Student: The target is a bacterial ASCH domain-containing protein: MIALSIRQPWAWLILNAGKDIENRDWKTPYRGPCLIHASKSATKQDYQDAIDFINCRLDHPIIEVPPIDQFDRGGIVGMVDIVGCTDTSDSPWFVGDYGFVLRNPKPLPFTPYKGRLGFFNVPEIKP

The starting binder is a nanobody, numbered sequentially along its chain: QVQLQESGGGLVQAGGSLRLSCAASGRTFRIYLMGWFRQAPGKEREFVAAIDLRDGSTNYADSVKGRFTISRDNAKNTVYLQMNSLKPEDTAVYYCAAPGMKSSSGVKFYWGQGTQVTVSS

Co-folded model of the target and the binder:
């Protein structure tokens, strides 16, 4: 199955908090199921930027993001359907040049897996 | 890239008012949200106010509600923070901020250099 690597806590926000846009500086024609791979790297700054974004965008305390040390990293954490790719959106989550439009988030049991840049294939997990 | 420039800071007596401005330049056509944060000496940076540039909706920290007002001028790519009924605890460096895309994934904030606000009793 096709996968995309996403840094925490942004992968968690997709699966648990209704984040319906994945921001990228490249566009894709791909439509269909996509595994969410949580990147191995995570920094305190990445976490703080997400908290600052939520405070700017959404009323506190609508979203309770777990502490930085409670996220799975370096593996598959869930899946979504990619249903679009847009360069304009009213979604509060859209900030990139392009946004992949996400639907049907589904958490999966954590499976350690090496990530790659862009879309990559995880043949061990079938559609 | 986006660049942010604050202005309007200074020294004011308690109960007074100041108006901060933040002008955005560069790749501003994709900025949908701008806001203000502040950092007092020895404290962590904290959220103050934000405005959605698309629909004008606002969000405020509890400590400034009713005293501060954020507004926008989209034609100038500028947001304003009107600060009324200032208190000594409002003394801080005020930073303009706008979220943008991080190159590999996620959100990264663009930050201005900051403007000092000092409220004397």
């Amino acid at each position: 199955m096709i996968a995309l690597s996403i840094r925490q806590p942004w992968a968690w926000l997709i699966l648990n908090a209704g984040k319906d846009i994945e921001n990228r500086d490249w566009k894709t024609p791909y439509r269909g199921p996509c595994l969410i791979h949580a990147s191995k790297s995570a920094t305190k700054q990445d976490y703080q930027d997400a908290i600052d974004f939520i405070n700017c965008r959404l009323d506190h305390p609508i979203i309770e993001v777990p502490p930085i040390d409670q996220f799975d990293r370096g593996g598959i954490v869930g899946m979504v359907d990619i249903v679009g790719c847009t360069d304009t959106s009213d979604s509060p989550w859209f900030v990139g040049d392009y946004g992949f439009v996400l639907r049907n988030p589904k958490p999966l049991p954590f499976t350690p897996y090496k990530g790659r840049l862009g879309f990559f294939n995880v043949p061990e997990i079938k559609p | 890239q986006v660049q942010l420039q604050e202005s309007g800071g200074g020294l004011v007596q308690a109960g007074g008012s100041l108006r901060l401005s933040c002008a955005a330049s560069g790749r501003t056509f994709r900025i949908y949200l701008m806001g203000w944060f502040r950092q007092a000496p020895g404290k962590e940076r904290e959220f103050v106010a934000a405005i959605d540039l698309r629909d004008g909706s606002t969000n405020y920290a509890d400590s400034v509600k009713g005293r501060f007002t954020i507004s926008r001028d989209n034609a100038k790519n500028t947001v304003y923070l009107q600060m009324n009924s200032l208190k000594p605890e409002d003394t801080a460096v005020y930073y303009c901020a706008a979220p943008g895309m991080k190159s590999s994934s996620g959100v990264k904030f663009y930050w201005g250099q900051g403007t000092q606000v000092t409220v004397s009793s």

How does it sit?

Tutor: Binder L33, F37, F47 and F109 gather around a target helix bearing F53 and C56. CDR3 also reaches target W10 and the stretch from N23 to D25, while binder R30 pairs with target D97. All structures and outcomes here are model predictions, untested by experiment.

Student: In CDR1, Y32 rests against target F94. What is the expected outcome of Y32→F?

Tutor: Probably unchanged binding, so the starting design remains the current lead. F32 only grazes target V95, and some hydrogen bonds elsewhere disappear. The hydroxyl seems dispensable.

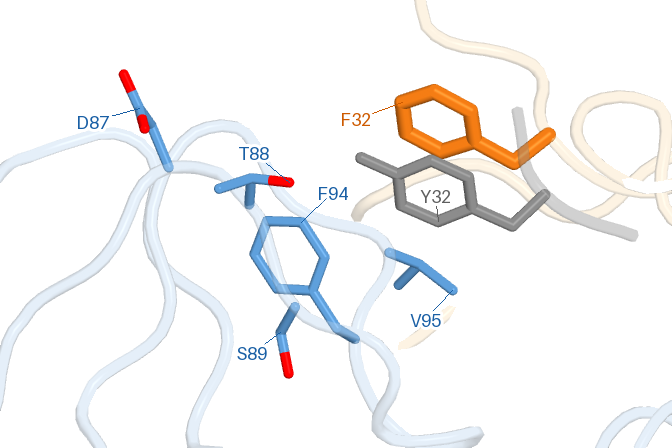
Y32→F near target F94 and V95, with the old side chain gray, the new one orange and target residues blue. Dashes in these pictures mark polar contacts in a single prediction; the text goes by what most predictions agree on, which may be fewer bonds.

Student: In CDR3, V107 touches target W10 and F53. Does V107→W with Y32→I improve binding?

Tutor: No, predicted binding is worse. Both residues reach additional target residues, but binder R30 loses its salt bridge and P99 leaves target F53. The bulky tryptophan may displace its neighbours, though I32 could contribute.

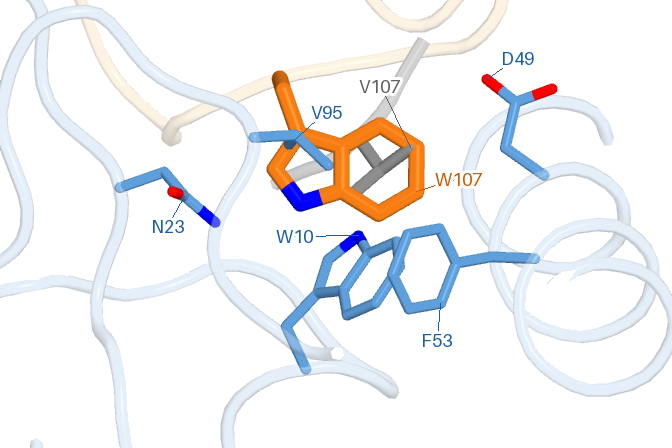
V107→W near target W10, N23, F53 and V95.

Student: CDR3's M101 lies against target N23, R24, D25 and G96. Is M101→L likely to hurt?

Tutor: No, it should help, and this variant becomes the current lead. Leucine keeps the same partners, so the contacts offer little explanation. Perhaps a less flexible side chain costs less to hold in place.

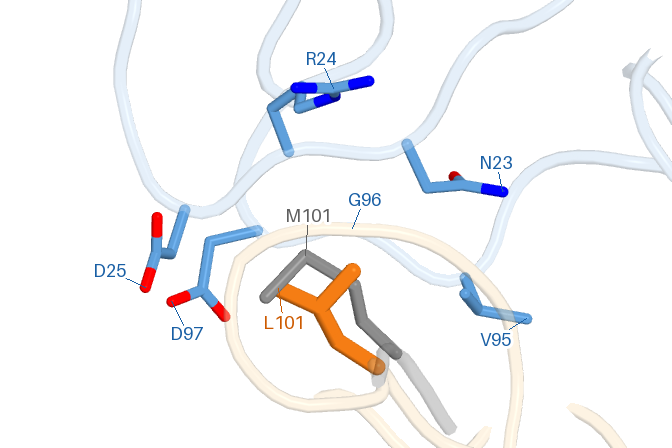
M101→L beside target N23, R24, D25 and G96.

Student: L101 occupies that site, Y32 meets target F94, and CDR2's N59 hydrogen-bonds to the backbone of target N55. True or false: Y32→R, N59→Q and L101→F together weaken binding.

Tutor: True, the model has it binding less well. R32 brings positive charge near target R57, F101 loses target D25, and Q59 bonds to target L58 instead. Repulsion or poorer fit could be responsible.

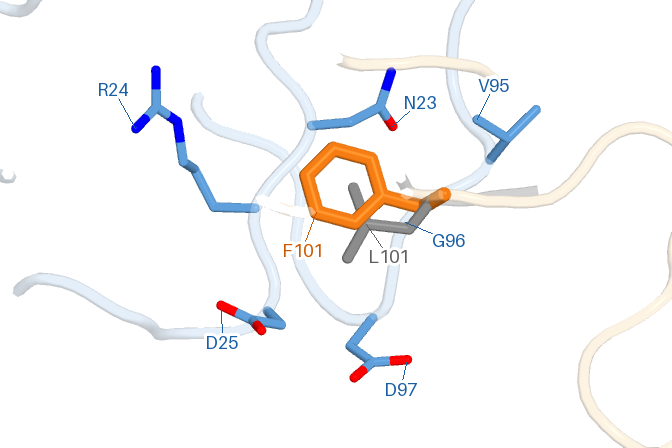
L101→F beside target N23, R24, D25 and G96.

Student: Within CDR3, P99 touches target F53, L101 lies along N23 to D25, and S104 skims that stretch. What should P99→H, L101→I and S104→L do?

Tutor: Probably diminish binding greatly. H99 trades target F53 for V95, I101 loses R24 and D25, and L104 meets R7. Replacing the rigid proline may reshape the loop, but no change is isolated.

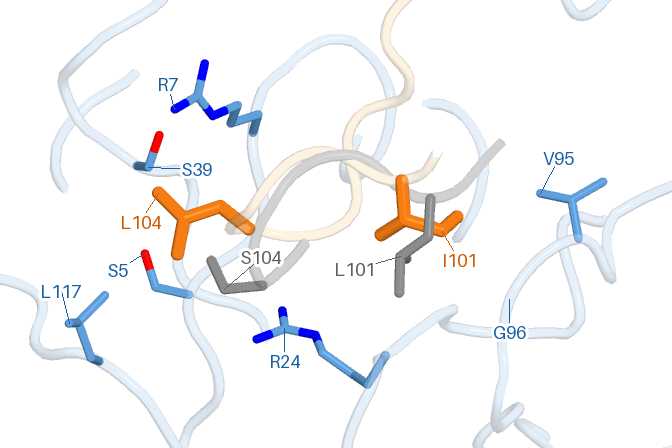
L101→I and S104→L near target R7, R24, V95 and G96.

Student: CDR3's F109 covers target D49, D52, F53 and C56. Does F109→Q make binding better?

Tutor: No, it is predicted to be far worse. Glutamine keeps the aspartates but loses F53 and C56, suggesting that the ring's nonpolar packing matters.

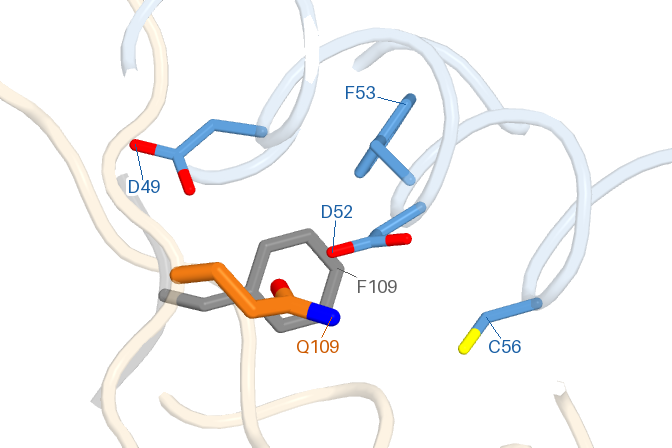
F109→Q facing target D49, D52, F53 and C56.

Student: CDR1's L33 sits against target C56. Would L33→W harm the interaction?

Tutor: Yes, it likely does. Tryptophan touches target F53, C56 and R57, yet binder N59 loses its packing against target L58. The ring may be too large to settle here.

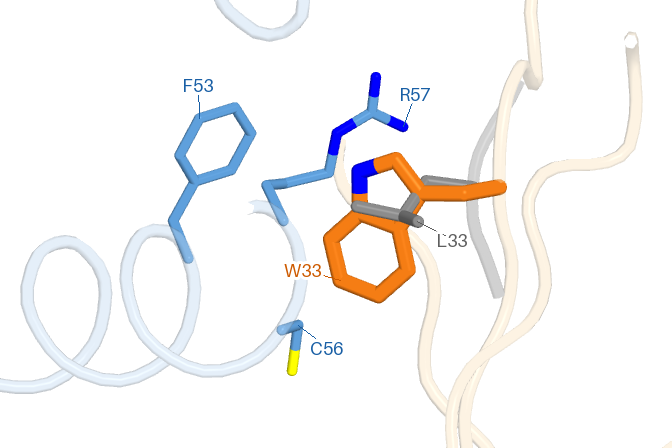
L33→W beside target F53, C56 and R57.

Student: S104 skims target N23 to D25, and S105 hydrogen-bonds to target R24. True or false: S104→G with S105→G binds less well than the current lead.

Tutor: False; predicted binding improves, and both glycines are carried forward. The backbones of binder S103 and G105 now hydrogen-bond to target R7. Glycine's freedom plausibly lets the loop bend toward it.

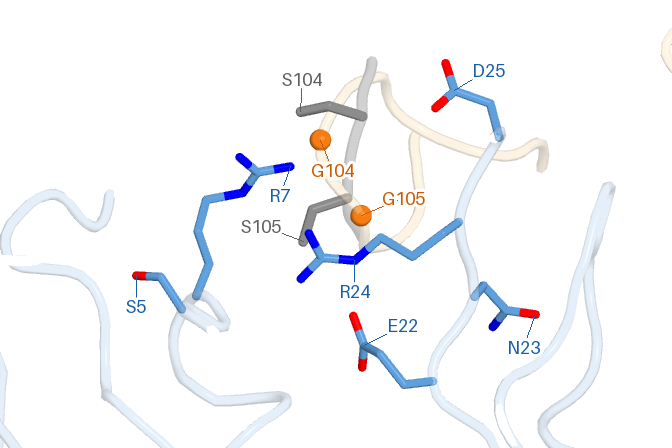
S104→G and S105→G near target R7, N23, R24 and D25.

Student: V107 still contacts target W10 and F53. What is expected from V107→T?

Tutor: Probably diminished binding. Threonine adds a hydrogen bond to target N23, but binder S103 loses its bond to R7. A hydroxyl may be a poor replacement for a methyl beside two aromatic rings.

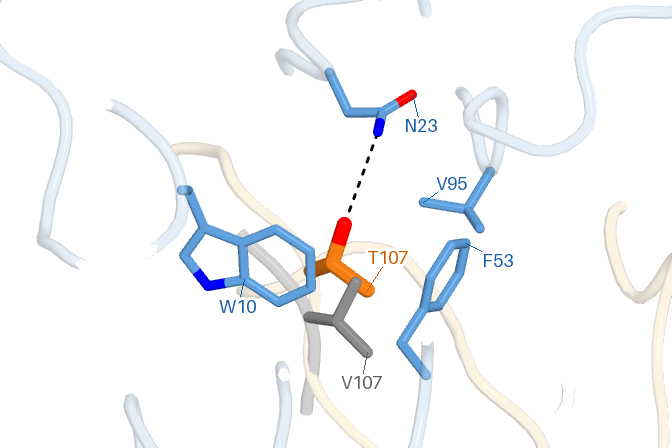
V107→T among target W10, N23, F53 and V95.

Student: CDR3's K102 pairs with target D46 and touches R7, which G105's backbone binds. Does K102→R with G105→Y help?

Tutor: No, the prediction is worse binding. R102 pairs with both target D46 and D49, and Y105 leans on R7, but the backbone bonds to R7 vanish. Their loss may outweigh the extra salt bridge.

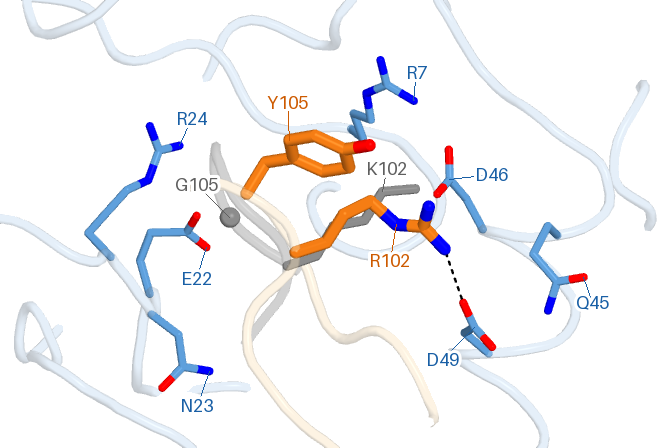
K102→R and G105→Y near target R7, D46 and D49.

Student: L33 now touches target C56 and R57. Is L33→E likely to hurt?

Tutor: Yes, it likely hurts a great deal. Glutamate forms a salt bridge with target R57, while several CDR3 contacts with R7 disappear. Partly burying a charge beside C56 may cost more than the pairing returns.

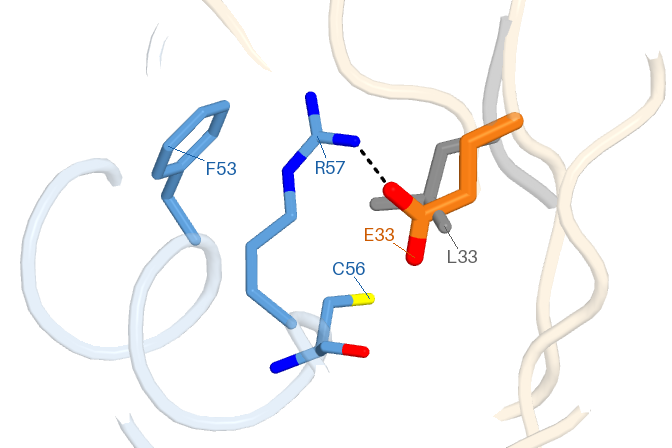
L33→E beside target F53, C56 and R57.

Student: G100 grazes target V95, G105 bonds to target R7, and V107 meets target W10 and F53. True or false: G100→Y, G105→S and V107→I weaken binding.

Tutor: False; modelled binding improves, making this the current lead. I107 adds target V95, while Y100 and S105 make little contact. Binder S103 bonds to target D25, and K108 takes over from K102 at target D46. Fuller nonpolar packing could explain the gain, though the three changes share the credit.

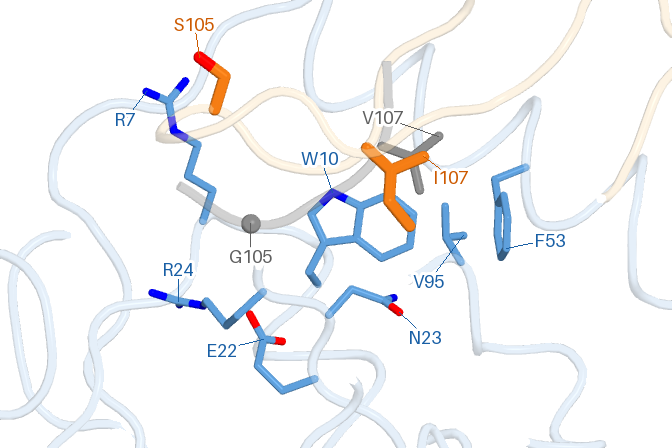
V107→I and G105→S near target R7, W10, F53 and V95.

Student: Binder L33 touches target C56 and R57, binder D52 in CDR2 pairs with that arginine, and F109 covers the helix. What should L33→D, D52→I and F109→I do?

Tutor: Probably diminish binding sharply. D33 takes over the salt bridge, but binder positions 33, 37 and 109 all lose target C56, and I109 also loses F53. The nonpolar cluster seems to come apart.

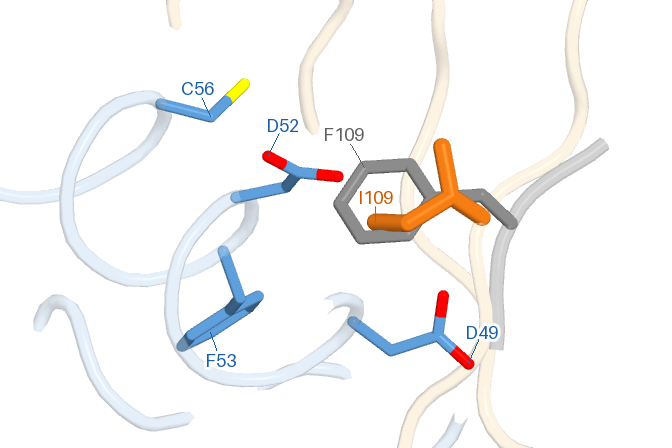
F109→I facing target D49, D52, F53 and C56.

Student: Y100 brushes target V95, and F109 spans D49 to C56 on the helix. Does Y100→H with F109→L improve things?

Tutor: No, computed binding is far worse. H100 remains peripheral, while L109 retains only target D52. That lost coverage is the likelier cause.

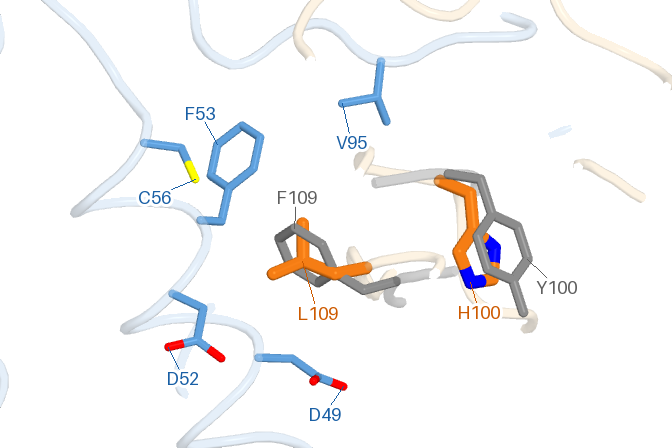
F109→L and Y100→H near target D52, F53, C56 and V95.

Student: CDR3's K108 pairs with target D46 and D49, L33 touches target C56 and R57, and Y100 brushes target V95. Would L33→W, Y100→V and K108→H hurt?

Tutor: Yes, probably severely. H108 replaces the salt bridges with a hydrogen bond to target D49, and V100 makes no lasting contact. W33 reaches target F53 while binder P99 loses it and F109 loses C56, again suggesting crowding.

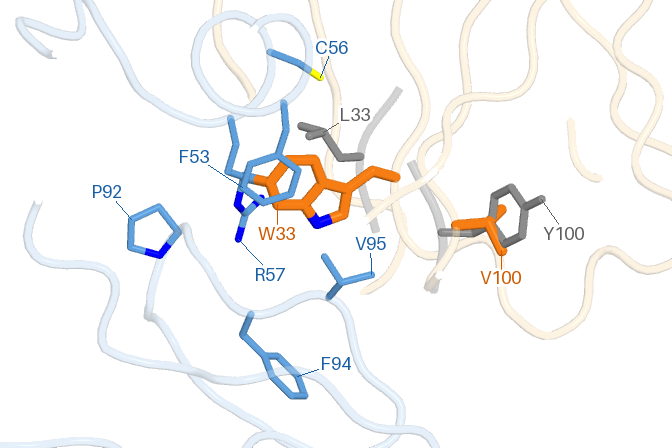
L33→W and Y100→V near target F53, C56, R57 and V95.

Student: K108 holds those salt bridges, next to F109 on the target helix. True or false: K108→E with F109→I weakens binding.

Tutor: True, it is expected to bind far less well. E108 hardly reaches target D49, and I109 loses F53 and C56. Lost packing and an acid facing acids could both contribute.

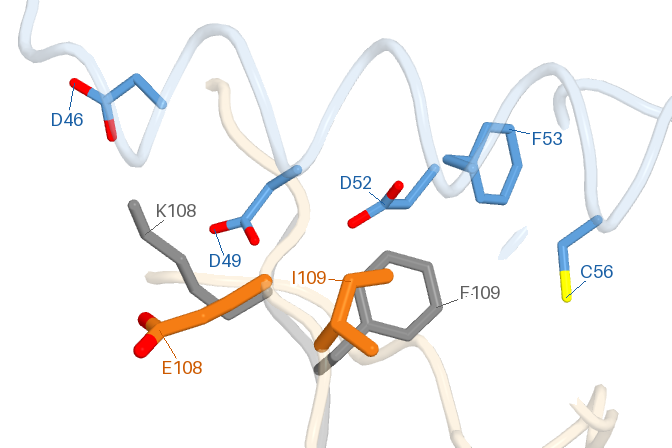
K108→E and F109→I near target D46, D49, F53 and C56.

Student: S105 grazes target R7, G106 has no regular partner, and K108 pairs with target D46 and D49. What is expected from S105→Y, G106→M and K108→S?

Tutor: Probably unchanged binding, so the current lead stays. Y105 bonds to target R7, M106 nestles against R7 and W10, and S108 bonds to D49. These contacts may offset the lost salt bridges, or those bridges may matter little.

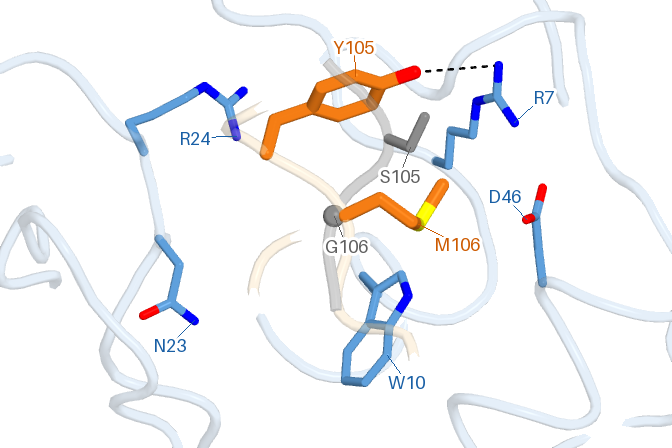
S105→Y and G106→M near target R7, W10 and R24, with the old binder laid onto the new pose.

Student: F109 contacts target D49, D52, F53 and C56. Does F109→V alone improve binding?

Tutor: No, predicted binding falls steeply. Valine touches only D49 and seems too short to cover the helix.

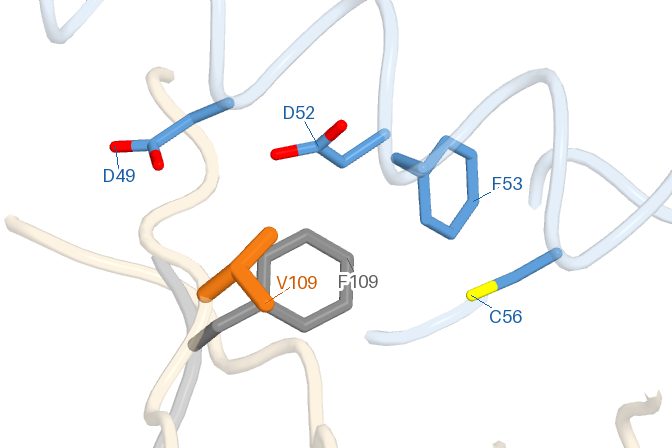
F109→V facing target D49, D52, F53 and C56.

Student: Which design is best overall?

Tutor: The one carrying G100→Y, M101→L, S104→G and V107→I, with position 105 back to serine. It has a confidently modelled interface and is predicted to bind far better than the start: QVQLQESGGGLVQAGGSLRLSCAASGRTFRIYLMGWFRQAPGKEREFVAAIDLRDGSTNYADSVKGRFTISRDNAKNTVYLQMNSLKPEDTAVYYCAAPYLKSGSGIKFYWGQGTQVTVSS

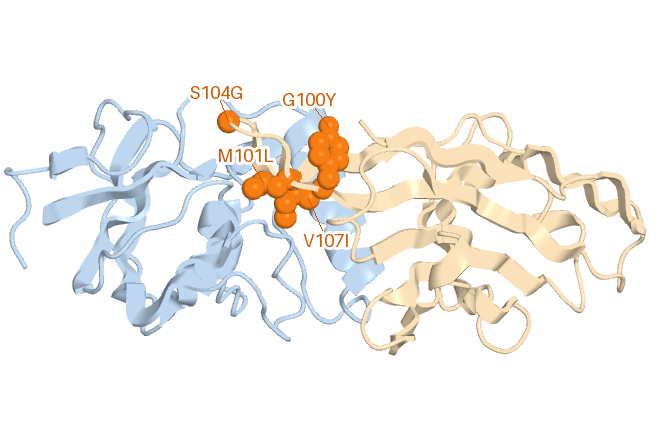
The final complex, with the target pale blue, the binder pale orange and side chains differing from the start as orange spheres.

Student: What does this target want from a binder?

Tutor: The predictions favor close nonpolar packing around target F53 and C56. That means phenylalanine at binder 109, where every replacement comes with a large loss, and leucine at 33, supported by framework F37 and F47. They favor leucine at 101 along target N23 to D25, and a modest aliphatic residue such as isoleucine at 107 against target W10, F53 and V95. Glycine at 104 may help the loop settle.

Around that core, binder R30 pairs with target D97, binder D52 with target R57, and binder K108 with target D46 and D49, although K108 seems replaceable alongside other changes. The predictions argue against smaller or polar residues at 109, acids or tryptophan at 33, and threonine at 107. An added salt bridge or hydrogen bond does not appear to make up for poorer fit.